# A nanobody against a DUF3127 domain-containing protein

The starting design is a 120-residue nanobody (VHH): DVQLVESGGGLVQAGGSLGLSCAASGTDIRNYNAGWYRQAPGKQREMVATSFILGIIEYADSAKGRFTISRDNAKNTVYLQMNSLKPEDTAVYYCNYAIIPPGDGEISYWGQGTQVTVSS

Its target is a DUF3127 domain-containing protein: MDLLLNMSYELTGTVKVIFDEQTFASGFNKREFVVTSEADKFPQDVKFECLKDKVDLVSKLNKGDKVKVSFDINGREWNEKYYVNLVAWRIEGAAAGGAADDEPPPYDPADEILDEEPPF

Folding the sequences together gives this model.
């Protein structure tokens, strides 16, 4: 219970790409996957990675699965440049054709009438 | 240039304690998987403890319950607290910092090593 009090981020979308697992001499391992966000007019292809024991979560995914991904942000500096990795620790709704019922209703800006708001 | 300097080795009686330090210069330890390894005469070098990113920690079975790896980001230093030492813990202890930059390769840095000798 106490371990579940950490703040985290979530994204819902559709699995687009699943990469092979990578292993390293240090004993570190990871597996990457891409989810296309489904929330608005501008879907994004967002890359996630699972680390160590969590790589097994990726093994349950199939292309086209609708998922909710819970993740942490891991930012780092290398050669004076800054990089961000999105580290997934929970993936829900991974079954083919299964949608997560606890997904919040998507915001669809096409349903809004923008008569009085300036475009951005 | 990344440089690692181990310190804290020495001679200690069985049952005693010793703290090792690995200070880094030329980089920020927060983005590294950091580990302690040891090599006894005539044996292969073996992992003792690794502090991966995002708080993931692993210990060799021989170290569990006796050794504690920790970090001090402000001092740019990784520690290994060794308690309940046994003669079989006698070895040269090396620290290792490893990072996976954008791309496929892991880059690894090693210290020169510090001798730990545990007498009966």
């Amino acid at each position: 219970m106490d371990l579940l009090l950490n703040m985290s981020y979530e994204l819902t979308g559709t699995v687009k790409v699943i990469f092979d697992e990578q292993t390293f001499a240090s004993g570190f391992n990871k597996r990457e996957f891409v989810v296309t966000s489904e929330a608005d007019k501008f879907p994004q292809d967002v890359k996630f990675e699972c680390l160590k024991d969590k790589v097994d979560l990726v093994s349950k995914l199939n292309k086209g699965d609708k998922v909710k991904v819970s993740f942490d942000i891991n930012g780092r500096e290398w050669n004076e440049k800054y990089y961000v990795n999105l580290v997934a620790w929970r993936i829900e709704g991974a079954a083919a054709g299964g949608a997560a019922d606890d997904e919040p209703p998507p915001y669809d800006p096409a349903d809004e009438i923008l008569d009085e708001e300036p475009p951005f | 240039d990344v440089q690692l300097v181990e310190s804290g080795g020495g001679l200690v009686q069985a049952g005693g304690s010793l703290g090792l330090s690995c200070a880094a210069s030329g980089t920020d330890i927060r983005n590294y998987n950091a580990g302690w390894y040891r090599q006894a005469p005539g044996k292969q070098r073996e992992m003792v403890a690794t502090s991966f990113i995002l708080g993931i920690i692993e210990y060799a079975d021989s170290a569990k319950g006796r050794f504690t790896i920790s970090r001090d980001n402000a001092k740019n230093t990784v520690y290994l607290q060794m308690n309940s030492l046994k003669p079989e813990d006698t070895a040269v202890y090396y620290c290792n910092y490893a990072i996976i930059p954008p791309g496929d390769g892991e880059i690894s840095y090693w210290g020169q090593g510090t001798q730990v000798t545990v007498s009966s």

Numbering is sequential along each chain, not an antibody scheme, and residues are the binder's unless marked as target. All structures and outcomes here are computed predictions, plausible but untested by experiment.

The nanobody sits mainly against the target's strands. N33 of CDR1 and F52 and I53 of CDR2 gather around target F28, while E58 forms a salt bridge with target K52. CDR3 reaches target F24, W78 and Y83. Each round alters the reference, the best design so far.

## Round 1: F52Y/L54I

Is F52Y/L54I expected to be neutral for binding?

Result: No, it is predicted to be very detrimental, and no reliable pose emerges. In CDR2, F52 lies against target G27, F28 and K52, and L54 against target N74 and V87. The added hydroxyl or the relocated branch may fit poorly, but their effects cannot be separated.

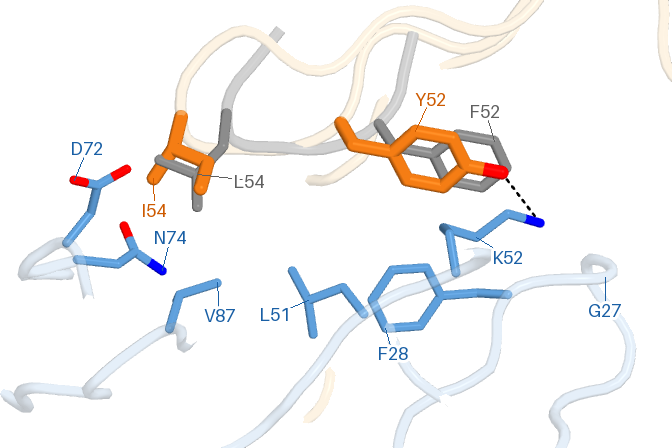
F52Y/L54I near target F28, K52 and N74, with old side chains gray, new ones orange and target residues blue. These views use one predicted model apiece and draw its polar contacts as dashes; the text counts only contacts that most of the models share.

## Round 2: D104V

Is there any predicted binding penalty from D104V?

Result: None, and no bonus either. In CDR3, D104 only grazes target Q22 and F24, whereas valine rests on target W78. P101 reaches target Y83 and Y109 hydrogen-bonds to target W78, but I100 loses its backbone hydrogen bond to target R76. These changes may offset one another.

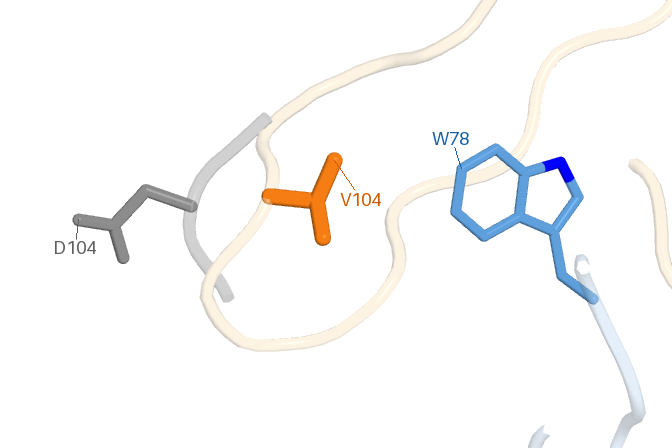
D104V beside target W78, with the old binder superimposed on the new pose.

## Round 3: I107P

Is the I107P variant modelled as a worse binder than the reference?

Result: Yes, far worse, with no dependable placement. I107 in CDR3 leans on target W78. Proline shortens that greasy contact and constrains the backbone, either of which could unsettle the loop.

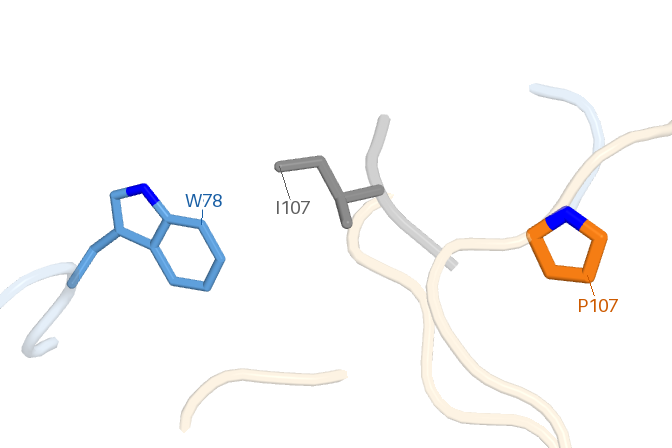
I107P beside target W78, with the variant superimposed on the earlier pose.

## Round 4: N33W

Would N33W be preferred over the reference for engaging the target?

Result: No, the reference is predicted to bind better. Tryptophan keeps asparagine's contact with target F28 and adds target S26, but the pose shifts. Although I53 gains target N74, F52 loses target G27, I56 loses target K52 and I100 loses target F28. The large ring probably displaces its neighbours.

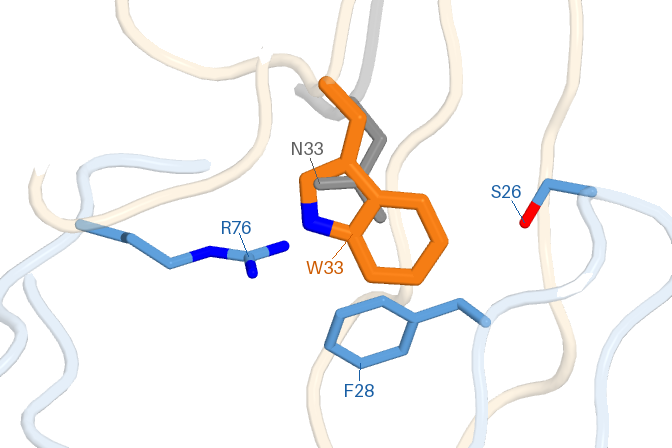
N33W with target S26, F28 and R76.

## Round 5: S108E

Does S108E leave predicted binding better or worse?

Result: Neither; it looks about equal. S108 in CDR3 has no lasting target contact, and glutamate merely brushes target A25 and S26, suggesting a peripheral position.

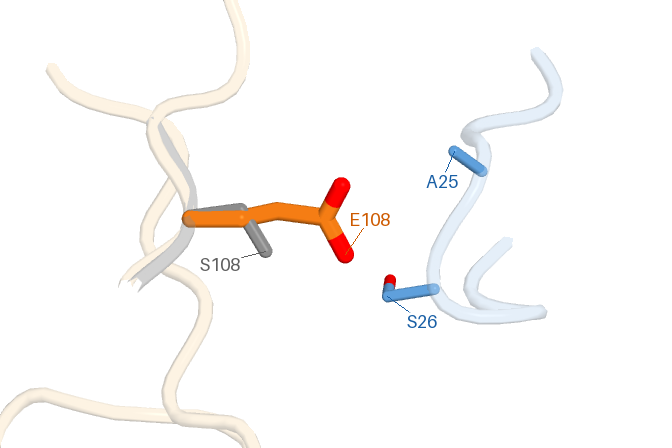
S108E near target A25 and S26, with the old binder superimposed on the new pose.

## Round 6: P102D

Is P102D a neutral change for predicted binding?

Result: No, it is beneficial, and this variant becomes the reference. Aspartate rests on target Y83 as proline does. Nearby in CDR3, P101 gains contact with target Y83 and a backbone hydrogen bond to target R76, while G103 gains one to target K30. Removing the rigid ring may let the loop settle closer.

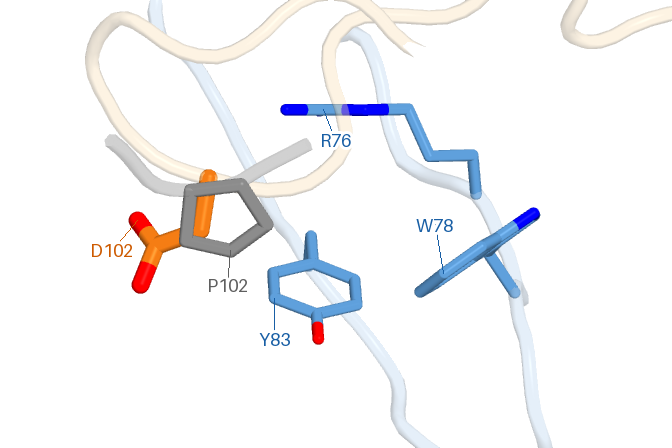
P102D with target R76, W78 and Y83.

## Round 7: I99E

Does I99E carry a predicted binding penalty?

Result: Yes, a large one, leaving the pose uncertain. I99 in CDR3 lies against target W78. Partly burying a charge against that ring probably costs water contacts without replacing isoleucine's hydrophobic fit.

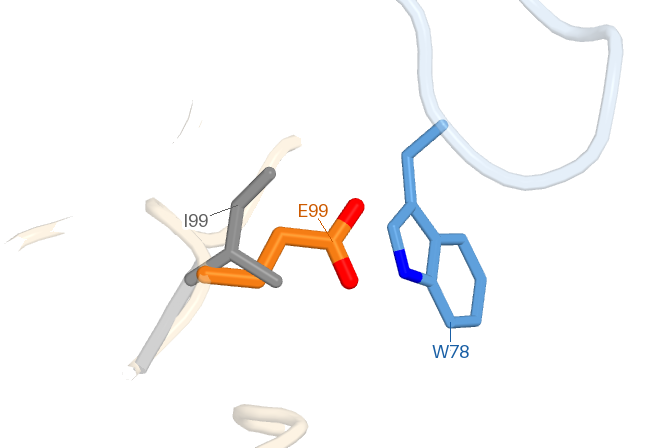
I99E beside target W78, with the variant superimposed on the earlier pose.

## Round 8: I100M/E106W

Is the nanobody expected to bind worse after I100M/E106W?

Result: Yes, much worse, and it cannot be placed reliably. I100 contacts target F24 and F28. E106 touches target F24 and hydrogen-bonds to target S26 and the backbone of target A25 and S26. Tryptophan cannot accept those bonds, and methionine is more flexible than isoleucine; either CDR3 substitution could be responsible.

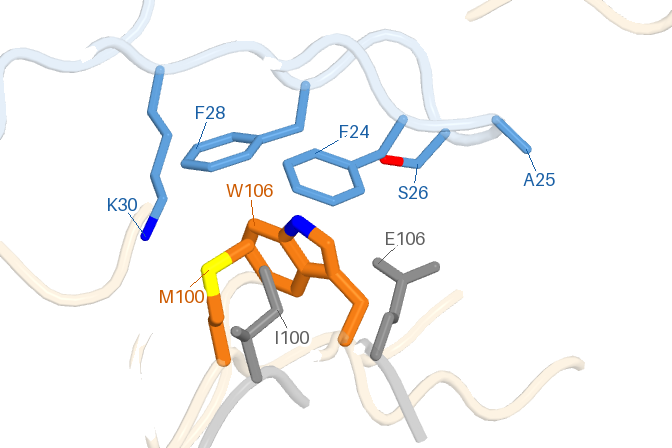
I100M/E106W with target F24, A25, S26 and F28.

## Round 9: I53S

Would the predictions prefer I53S to the reference?

Result: No, the reference is expected to bind better. Isoleucine touches target F28 and L51, while serine makes no lasting contact. N33 also loses target F28, and L54 trades target V87 for target L51. Y32 gains a hydrogen bond to target W78, apparently too little to replace the hydrophobic packing.

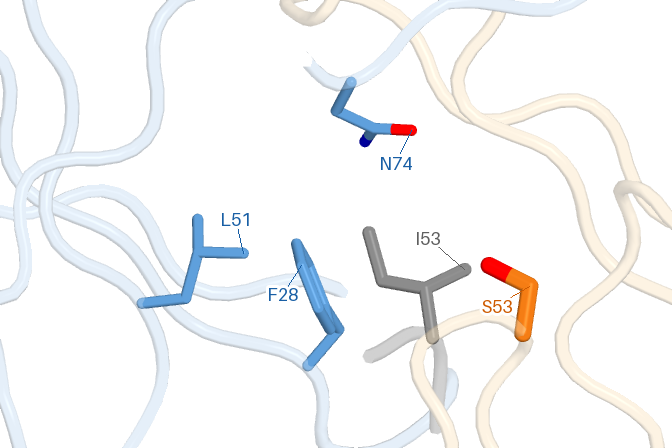
I53S with target F28, L51 and N74.

## Round 10: I53V/P101R

Is modelled binding better or worse with I53V/P101R?

Result: Far worse, without a trustworthy pose. Valine shortens the side chain facing target F28 and L51. Arginine replaces a proline that nestles against target W78 and Y83, and brings positive charge near target R76, the proline's backbone partner. Both could contribute.

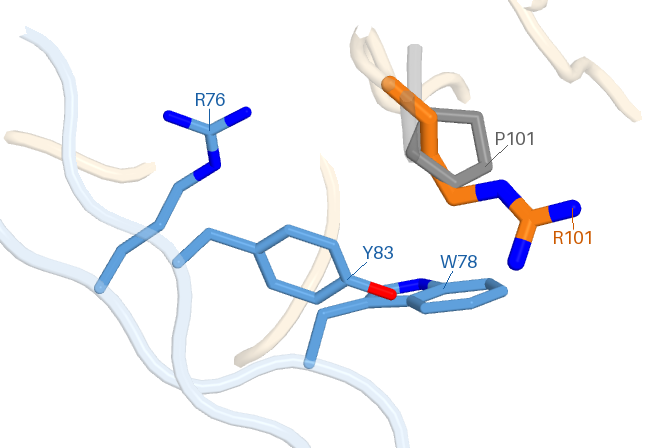
P101R with target R76, W78 and Y83.

## Round 11: I99W/Y109R

Is I99W/Y109R predicted to be neutral for binding?

Result: No, it is highly detrimental, and no convincing complex forms. I99 presses on target W78, which Y109 only skims. Tryptophan may be too bulky at 99, but the new charge at 109 could also matter.

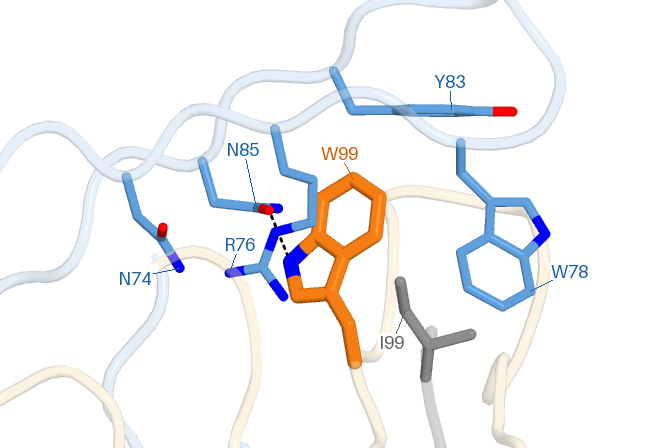
I99W with target R76, W78 and Y83.

## Round 12: I56E/G103P

Any expected binding penalty from I56E/G103P?

Result: Yes, a heavy one, with the pose unresolved. I56 in CDR2 touches target K52; glutamate might pair with that lysine but could be repelled by target D53. Proline may distort CDR3 where G103's backbone bonds to target K30. Neither effect is isolated.

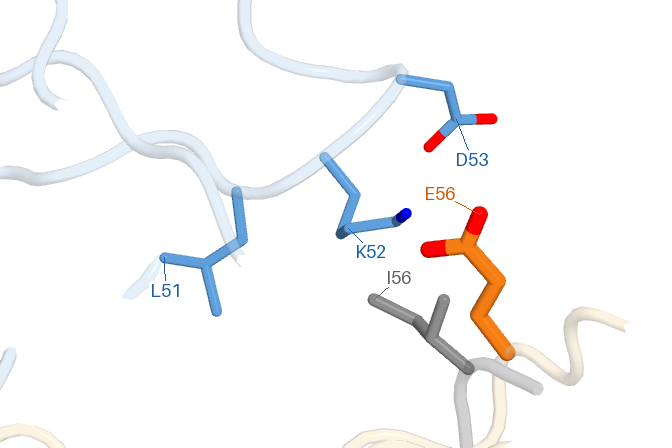
I56E with target L51, K52 and D53.

## Round 13: N33H/I56W

Is N33H/I56W modelled as a worse binder than the reference?

Result: No, it is predicted to bind better and becomes the reference. H33 keeps the contact with target F28. W56 retains target K52, adds target L51 and hydrogen-bonds to target D53. Elsewhere, E106 gains packing against target S26 and I53 loses target L51. Tryptophan's broad ring and NH donor plausibly suit this partly polar patch, though the pair shares the credit.

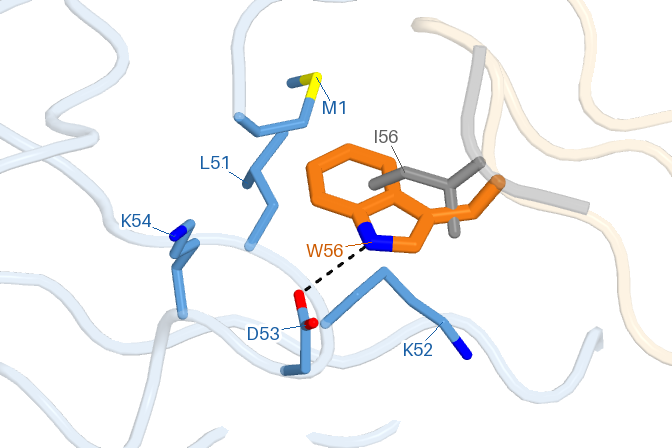
I56W with target L51, K52 and D53.

## Round 14: N31D/G105T

Would N31D/G105T be preferred over the reference for engaging the target?

Result: Yes, it is predicted to bind better and takes over as the reference. In CDR1, residue 31 touches target R76 before and after. Residue 105 in CDR3 stays without a lasting contact, and I100 loses its backbone bond to target R76. The contacts do not explain the gain; charge attraction between D31 and target R76, or a stiffer CDR3, might.

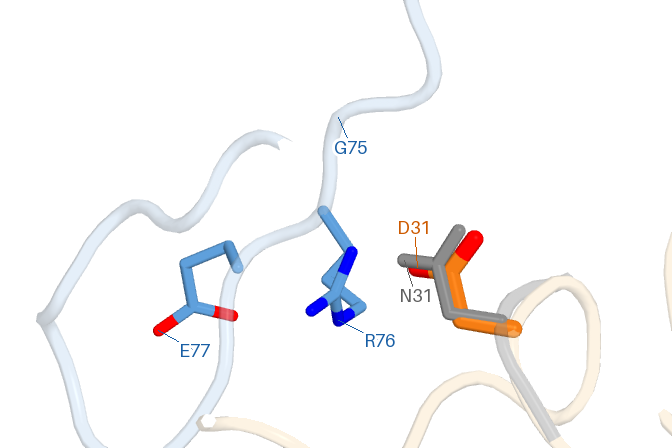
N31D with target G75, R76 and E77.

## Round 15: I53V/L54Q

Does I53V/L54Q leave expected binding better or worse?

Result: Worse. Valine loses isoleucine's contact with target F28. Glutamine rests on target F28 and L51, where leucine only grazes target L51 and N74, but W56 loses its bond to target D53. As in round 9, shortening residue 53 may cost packing, though L54Q could contribute.

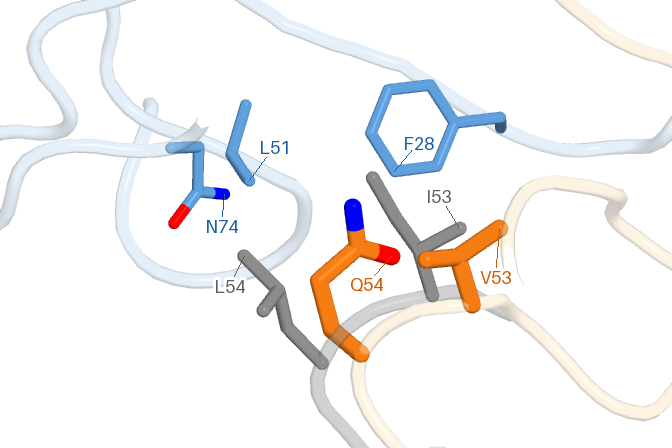
I53V/L54Q with target F28, L51 and N74.

## Round 16: D31F/F52Y

Is D31F/F52Y neutral as far as predicted binding goes?

Result: No, it is detrimental. F31 still touches target R76, while Y52 keeps target G27, F28 and K52 and adds a hydrogen bond to the backbone of target S26. The contacts alone do not account for the decline. Losing the negative charge or partly burying the hydroxyl could be the cost.

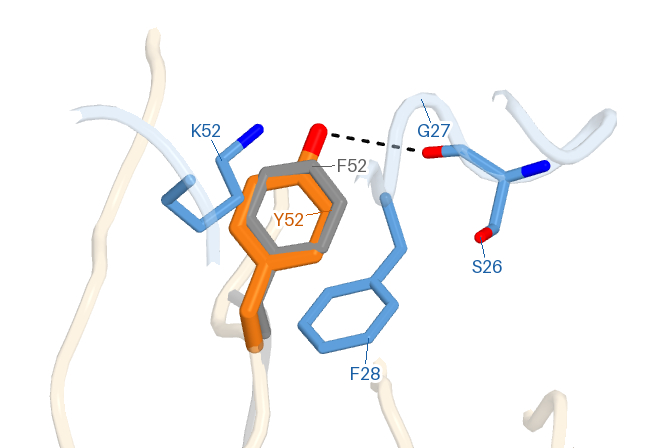
F52Y with target S26, G27, F28 and K52.

## Round 17: D31N/I107D

Is a binding penalty predicted for D31N/I107D?

Result: Yes, a severe one, with no credible pose. D31N restores the asparagine that earlier references carry beside target R76. Suspicion therefore falls more on I107D, which swaps a hydrophobic contact with target W78 for a charge, although it is not tested alone.

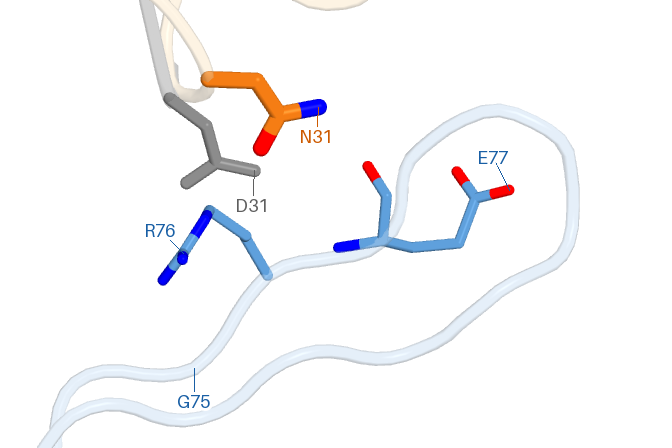
D31N with target G75, R76 and E77, the variant superimposed on the earlier pose.

## The best design

The best design carries N31D/N33H/I56W/P102D/G105T: DVQLVESGGGLVQAGGSLGLSCAASGTDIRDYHAGWYRQAPGKQREMVATSFILGWIEYADSAKGRFTISRDNAKNTVYLQMNSLKPEDTAVYYCNYAIIPDGDTEISYWGQGTQVTVSS

It is predicted to bind far better than the start, with moderate confidence in the modelled interface.

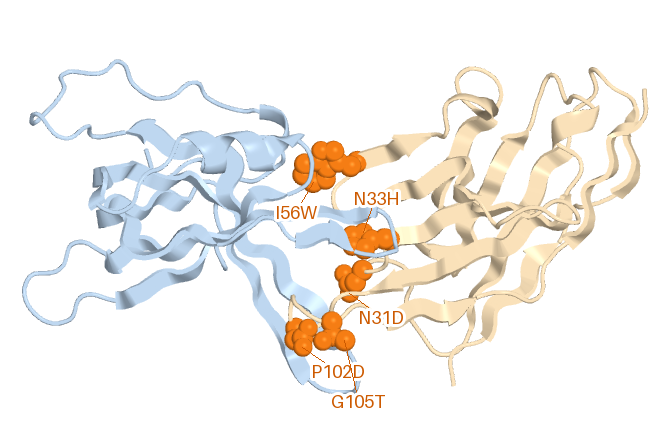
The final complex, with the target pale blue, the binder pale orange and side chains that differ from the start as orange spheres.

## What this target wants

The predictions favor hydrophobic cover for the target's aromatic residues: I99, P101 and I107 on target W78, I100 on target F24 and F28, and F52 and I53 on target F28. Beside these, histidine at 33 is accommodated, while tryptophan there shifts the pose.

Around that core, they favor matched polar partners: E106 at target A25 and S26, E58 at target K52, and aspartate at 102, with the neighbouring backbone bonding to target R76 and K30. Tryptophan at 56, by target L51, K52 and D53, and aspartate at 31, by target R76, also look suitable, though each arrives with a second substitution. Positions 104 and 108 tolerate the changes tried, and D104 remains close to the like-charged target E32.

The predictions argue against a charge at 99, proline at 107 and a small polar residue at 53. Paired substitutions also cast doubt on bulk at 99 or 106, charge at 101 or 107, proline at 103, tyrosine at 52 and valine at 53.